# Substitutions in a minibinder against a Shewanella UspA domain protein

The target was a UspA domain protein from Shewanella.

Target sequence: MGTHDILCPIDFSETSTHALGYAVEMASLYKVNIRLLNVMSLPNVAPDFGIVINGPTEQFQDPEAYANDKIKQIVAEVREQMPRGLMVHTNVRSGGVVEQILEEADEQKVGMIVIASNGLTGLSHLLNPNVAEAIANQAKCPVLVVK

Starting binder sequence: MRTRYRIRVSARTRDGDLVFYGRPGFDLDKTFEEMNYILDALAELRGDEVLKMTITAELVPANQ

This is the structural model for those sequences.
Amino acid sequence: MGTHDILCPIDFSETSTHALGYAVEMASLYKVNIRLLNVMSLPNVAPDFGIVINGPTEQFQDPEAYANDKIKQIVAEVREQMPRGLMVHTNVRSGGVVEQILEEADEQKVGMIVIASNGLTGLSHLLNPNVAEAIANQAKCPVLVVK
Amino acid sequence: MRTRYRIRVSARTRDGDLVFYGRPGFDLDKTFEEMNYILDALAELRGDEVLKMTITAELVPANQ
Repeated sequence: MGTHDILCPIDFSETSTHALGYAVEMASLYKVNIRLLNVMSLPNVAPDFGIVINGPTEQFQDPEAYANDKIKQIVAEVREQMPRGLMVHTNVRSGGVVEQILEEADEQKVGMIVIASNGLTGLSHLLNPNVAEAIANQAKCPVLVVK
Repeated sequence: MRTRYRIRVSARTRDGDLVFYGRPGFDLDKTFEEMNYILDALAELRGDEVLKMTITAELVPANQ
């Protein structure tokens, strides 16, 4: 039961970082690796011509490079908290958030998913109550939802 | 043999709420093993900080 990696989807918000803290605790407790997953969404382009939505410009110009850079920062923080000998794996996927999380869990045969139920306000966040609930209902492994 | 159950544990803690979902078991014995795993994990994570806990076991439709 505790021999498989813990999958923690991240969207770089404070709430996903809060959930990641629980994932680190679980991984340390059961002496298993952590697997971080970011699912890239397509850039949210403002449709109102003449008005530009304020957001990280790097995210819109090169989404994969932006995601990889943010992941490197998170890995450094997680590495400081993880016991020696445990690995921090990372992956970036694109597509439907629920579908890609479940596919990663199946492909990597993860032992648990730890996921935030709340993001920042707004509909652009990948992790939200509907995503967390869908993962909990469809996953073949235990799911910890951090509210 | 096709009956499946899932354990759902909702815990209110000082650090916020946690909801554990167990994987569906094929029978009650497997489901109770999953419940014990969840309760052990919760005890290790926030044992003295759980203010309220609700444990639900529910019958889920079998996939086969």

All structures were predicted, and every outcome came from comparing modelled interfaces rather than from measurement.

## The second strand and the helix

The first design put valine in place of Tyr21, on the binder's second strand, and glutamine in place of Glu44, on its helix. Tyr21 had rested against target Ala136 and Val145 and paired with the backbone of Val143, while Glu44 had touched target Leu29. The pair was computed to be favorable and became the baseline. Both positions kept their partners except Val145, and binder Arg8 gained a salt bridge to target Glu133. That bridge may have helped, but neither substitution could be credited alone.

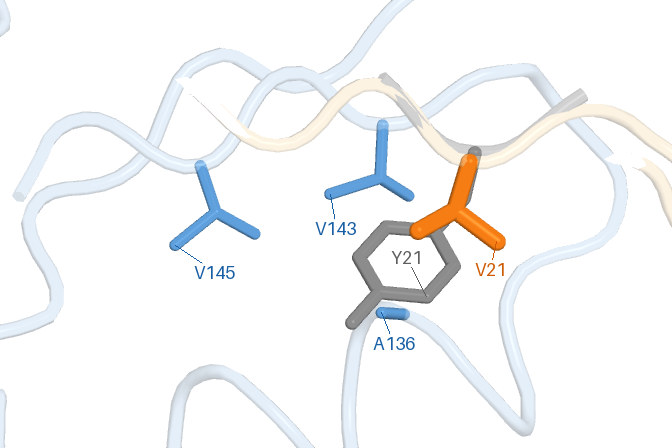
Valine in place of Tyr21 near target Ala136, Val143 and Val145, with the old side chain gray, the new one orange and target residues blue. The close-ups each come from a single predicted structure, whose polar contacts are dashed; the description keeps to bonds found in a majority of the models.

Next came asparagine in place of Arg8, alanine in place of Gln44 and leucine in place of Arg46. From the first strand, Arg8 had reached target Glu133 and Asn137. On the helix, Gln44 had touched target Leu29, and Arg46 had bonded to target Tyr22 and Glu25. This design was computed to be strongly unfavorable. Ala44 still met Leu29, but Asn8 had no lasting partner and Leu46 only grazed Tyr22. Losing the salt bridges to the target's glutamates was the likely cost.

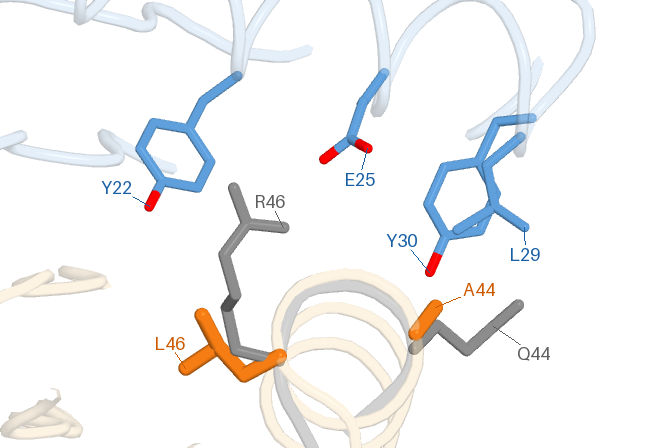
Leucine in place of Arg46 and alanine in place of Gln44, with target Tyr22, Glu25, Leu29 and Tyr30.

The third design carried aspartate in place of Thr13, glutamate in place of Asp17 and phenylalanine in place of Leu18. Thr13 had brushed target Tyr22, Asp17 had paired with the backbone of target Lys147, and Leu18 had nestled among target Tyr22, Leu144 and Val146. The computed effect was very unfavorable. Asp13 and Glu17 kept the old contacts, but Phe18 lost Val146, suggesting that the ring fitted less well than leucine.

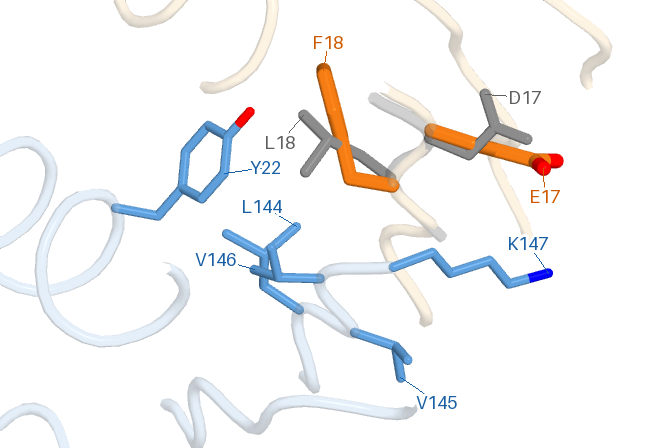
Phenylalanine in place of Leu18 and glutamate in place of Asp17, near target Tyr22, Leu144, Val146 and Lys147.

Tyrosine in place of Val19 was combined with histidine in place of Leu45 and isoleucine in place of Arg46. Val19 had paired with target Val145, Leu45 had covered target Glu25, Met26 and Leu29, and Arg46 had held target Tyr22 and Glu25. The combination was computed to be strongly unfavorable. The binder could not be placed reliably, so no new contacts could explain why.

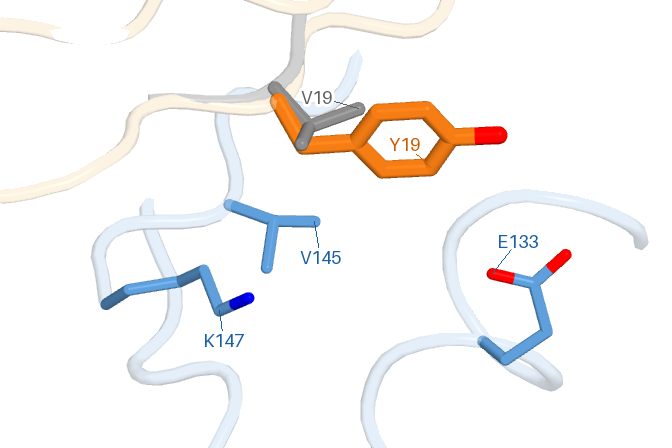
Tyrosine in place of Val19, with target Glu133, Val145 and Lys147.

Another design had leucine in place of Arg6, tryptophan in place of Asp17 and valine in place of Leu18. Arg6 had hydrogen-bonded to the backbone of target Asn137, while the other two had lain along target Tyr22, Leu144, Val146 and Lys147. It was computed to be highly unfavorable. The binder's position was again uncertain, leaving the cause open.

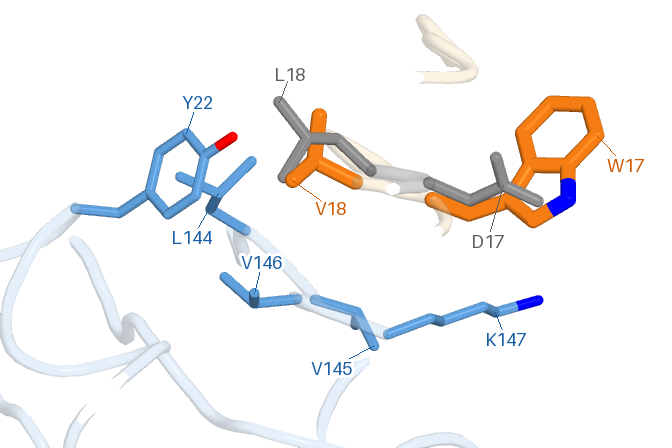
Valine in place of Leu18 and tryptophan in place of Asp17, near target Tyr22, Leu144, Val146 and Lys147.

The sixth design put glutamate in place of Phe20, alanine in place of Gly22 and leucine in place of Asp48. Phe20 had sat against target Met26, Met112 and Leu144, Gly22 had skimmed target Pro142, and Asp48, on the third strand, had had no lasting partner. These substitutions were computed to be strongly favorable and were carried into the baseline.

The binder shifted, and its strand pairing slid by one residue: Leu18, Glu20 and Ala22 now bonded to the backbones of target Lys147, Val145 and Val143, respectively. Glu20 formed a salt bridge with Lys147 despite the like charge of nearby target Glu133, Ala22 touched target Ala136, and Leu48 stayed out of the interface. Side chains alternate between the faces of a strand, so such a slide gives them new surroundings. The new register probably suited the target better, though no single substitution was isolated.

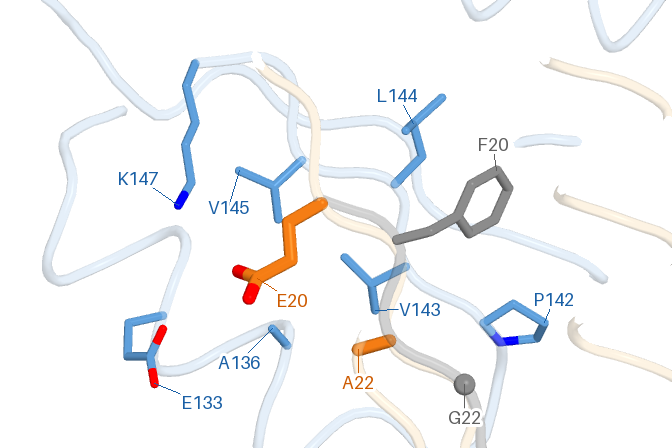
Glutamate in place of Phe20 and alanine in place of Gly22, near target Glu133, Ala136, Val143, Val145 and Lys147.

## Along the target's strand and flanking helices

Threonine in place of Asp17 came with phenylalanine in place of Val19 and lysine in place of Leu45. In the new baseline, Asp17 had hydrogen-bonded to target His18 and Tyr22, Val19 had touched target Tyr22 and Leu144, and Leu45 had covered target Glu25, Met26 and Leu29. The result was computed to be very unfavorable. Thr17 kept only Tyr22, Phe19 only Leu144 and Lys45 only Glu25, so both polar and hydrophobic losses may have contributed.

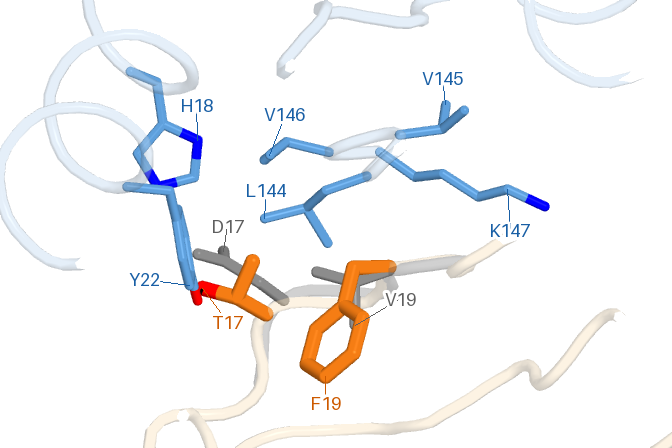
Phenylalanine in place of Val19 and threonine in place of Asp17, near target His18, Tyr22 and Leu144.

The following design had serine in place of Ala22, which had touched target Ala136, and glutamate in place of Gln44, which had only brushed target Leu29. It was computed to be about neutral, and the baseline stayed. Glu44 remained peripheral. Ser22 added a hydrogen bond to the Ala136 backbone, perhaps offset by binder Arg6 losing its bond to target Ala139.

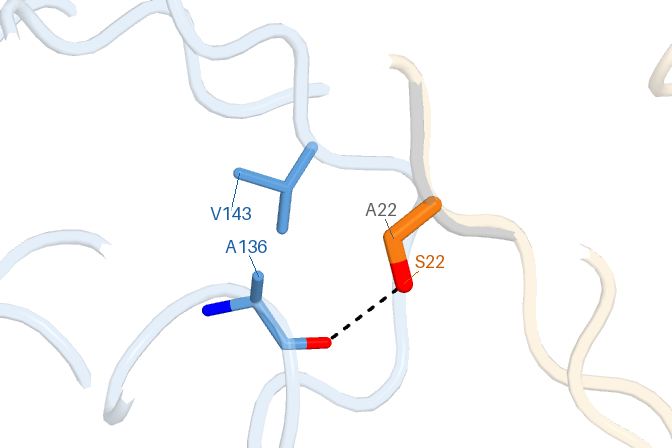
Serine in place of Ala22, with target Ala136 and Val143.

Glutamate in place of Asp17, isoleucine in place of Ala22 and valine in place of Leu48 followed. Asp17 had engaged target His18 and Tyr22, Ala22 had met target Ala136 and Val143, and Leu48 had lacked a partner. The computed effect was essentially neutral. Glu17 preserved the hydrogen bonds and Ile22 added packing against Val143, suggesting that both sites had some room to spare.

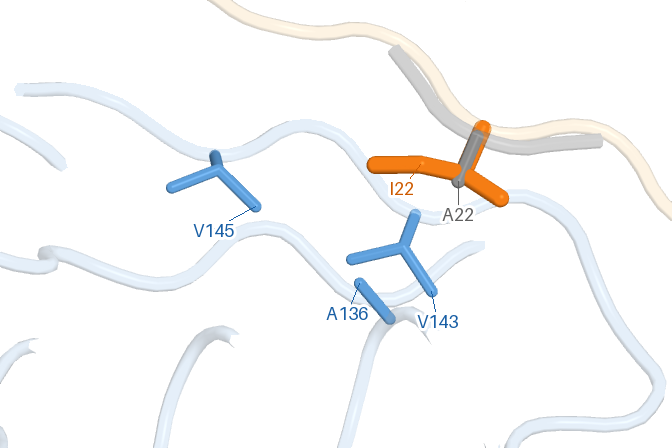
Isoleucine in place of Ala22, with target Ala136, Val143 and Val145.

The tenth design used threonine in place of Arg8 and phenylalanine in place of Arg46, the salt-bridge partners of target Glu133 and Glu25. It was computed to be strongly unfavorable. The binder moved, Thr8 made no lasting contact, and Phe46 lay against target Tyr22 and Glu25. Packing apparently could not replace the arginines' charge and hydrogen bonding.

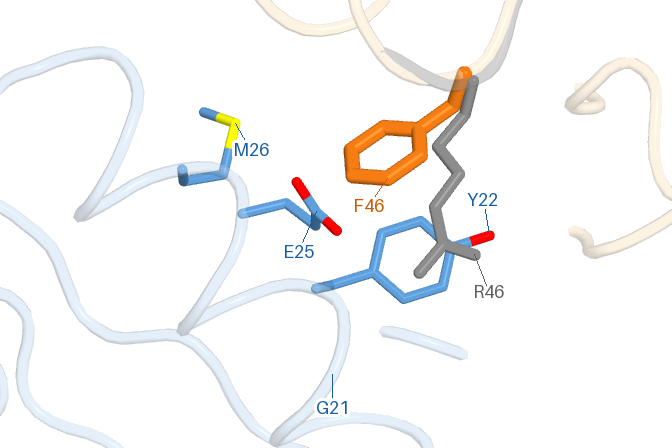
Phenylalanine in place of Arg46, with target Gly21, Tyr22, Glu25 and Met26.

Valine in place of Thr13, which had leaned on target Tyr22, was paired with serine in place of Ala22, beside target Ala136. This was computed to make little difference. Ser22 again bonded to the Ala136 backbone while Val13 scarcely reached Tyr22, changes that were probably minor or offsetting.

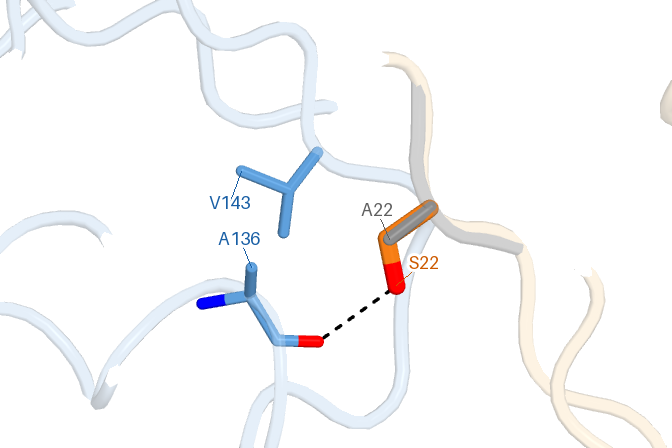
Serine in place of Ala22, beside target Ala136 and Val143.

Serine in place of Ala22 then appeared with glycine in place of Ala41, a helix residue that had touched target Met26 and Tyr30. The computed outcome was roughly neutral. Ser22 bonded to target Ala136 as before, and Gly41 only skimmed target Leu29 and Tyr30. A new hydrogen bond from the backbone of binder Tyr37 to Tyr30 may have helped compensate.

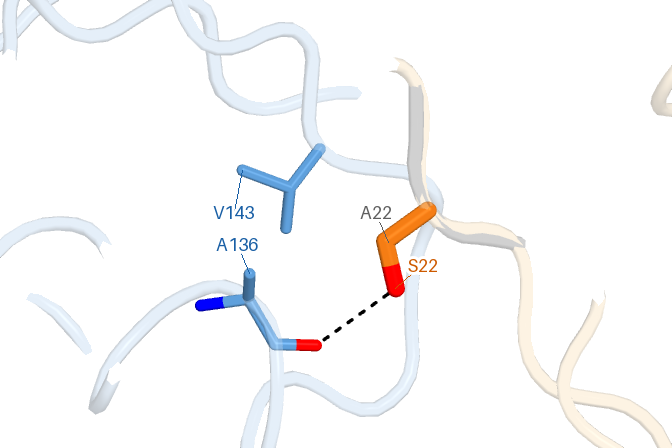
Serine in place of Ala22, shown with target Ala136 and Val143.

## Around target Asn137 and Tyr22

The thirteenth design put lysine in place of Arg6, asparagine in place of Arg8 and threonine in place of Arg46. Arg6 had bonded to the target backbone at Ala136, Asn137 and Ala139, Arg8 to target Glu133 and Asn137, and Arg46 to target Tyr22 and Glu25. The set was computed to be unfavorable. Lys6 retained only Asn137, Asn8 disengaged and Thr46 merely rested on Tyr22. Lost salt bridges were again a plausible cause.

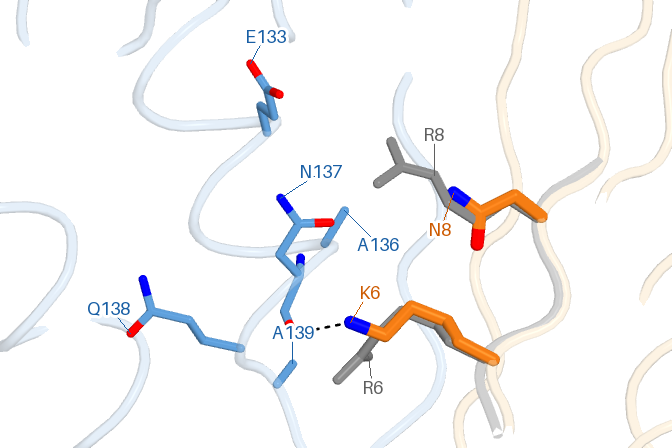
Lysine in place of Arg6 and asparagine in place of Arg8, near target Glu133, Ala136, Asn137 and Ala139.

Lysine in place of Asp17 was tried with tyrosine in place of Leu45. Asp17 had bonded to target His18 and Tyr22, and Leu45 had covered target Glu25, Met26 and Leu29. The pair was computed to be highly unfavorable. No dependable placement emerged, so contacts could not distinguish the effect of reversed charge from that of added bulk.

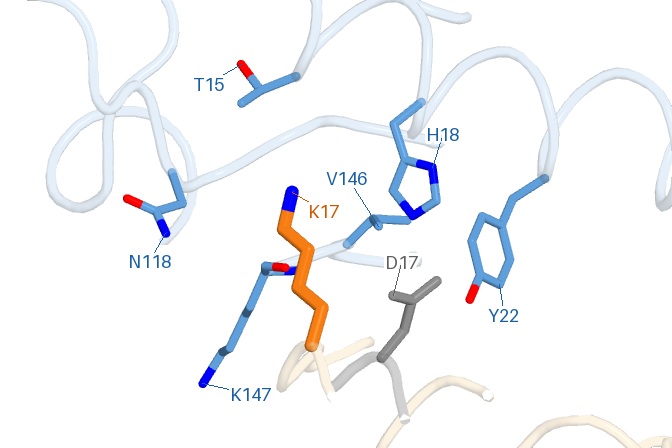
Lysine in place of Asp17, overlaid on the baseline's pose, near target His18, Tyr22 and Lys147.

Tyrosine in place of Leu45 returned at that same patch, now with leucine in place of Arg6, which had held the target backbone around Asn137. This design was computed to be about neutral. Tyr45 kept target Glu25 and Leu29, and although Leu6 made little contact, binder Arg4 took over bonds to target Asn137 and Ala139, possibly compensating. The tolerance of Tyr45 here pointed to Lys17 as the likelier problem in the preceding design.

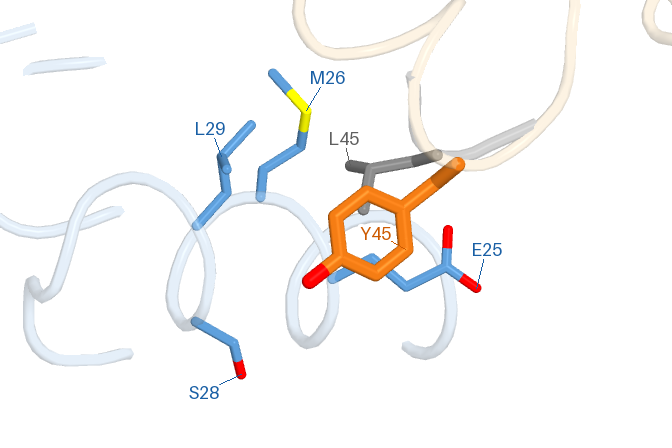
Tyrosine in place of Leu45, with target Glu25, Met26, Ser28 and Leu29.

Tryptophan in place of Ala22 was joined by leucine in place of both Ala41 and Arg46. Ala22 had touched target Ala136, Ala41 had met target Met26 and Tyr30, and Arg46 had bonded to target Tyr22 and Glu25. Together they were computed to be strongly unfavorable. Trp22 reached target Asn137, but Leu41 lost Met26, Leu46 lost Glu25, and binder Arg8 lost its bridge to target Glu133. Extra bulk may have compounded the missing charge.

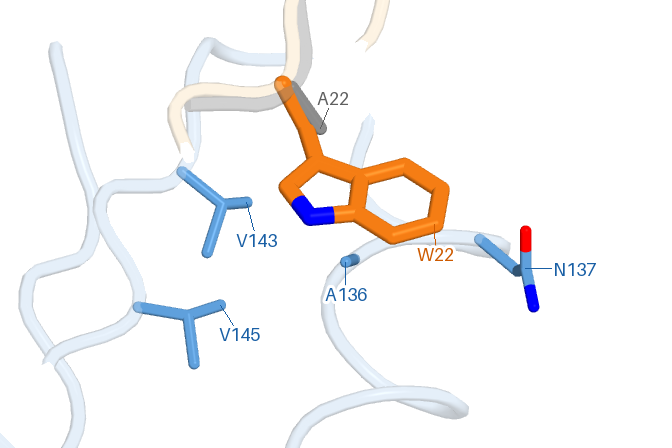
Tryptophan in place of Ala22, with target Ala136, Asn137, Val143 and Val145.

## The interface as a whole

The sixth design was the best overall and was computed to be far more favorable than the start. It carried Glu20, Val21, Ala22, Gln44 and Leu48.

Its sequence: MRTRYRIRVSARTRDGDLVEVARPGFDLDKTFEEMNYILDALAQLRGLEVLKMTITAELVPANQ

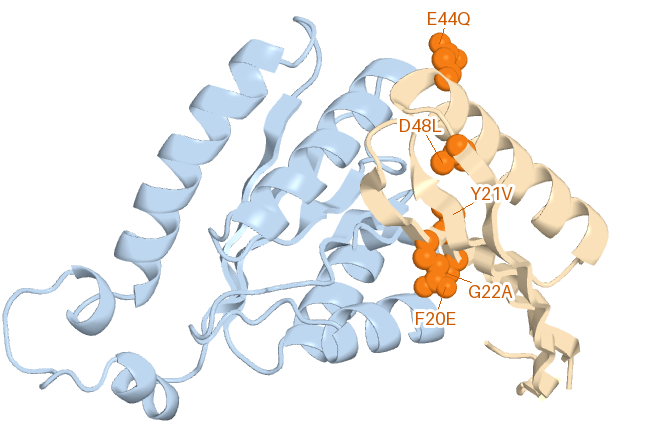
The whole complex, with the target pale blue, the binder pale orange and side chains that differ from the start as orange spheres.

The predictions favored a binder strand paired with target Val143, Val145 and Lys147 through positions 22, 20 and 18, with glutamate at 20 beside the lysine. In that register they favored an acidic residue at 17 for target His18 and Tyr22, and compact hydrophobic side chains at 19, 41, 42 and 45 over target Met26, Leu29, Tyr30 and Leu144. Arginines at 8 and 46 matched target Glu133 and Glu25. Every design replacing either was computed to be unfavorable, although neither was changed alone.

The models tolerated serine or isoleucine at binder position 22, leucine at 6, glycine at 41 and tyrosine at 45. With the caution that substitutions always came in groups, they argued against removing the salt-bridging arginines, placing lysine at 17 or 45, and putting large aromatic rings at 17, 18, 19 or 22.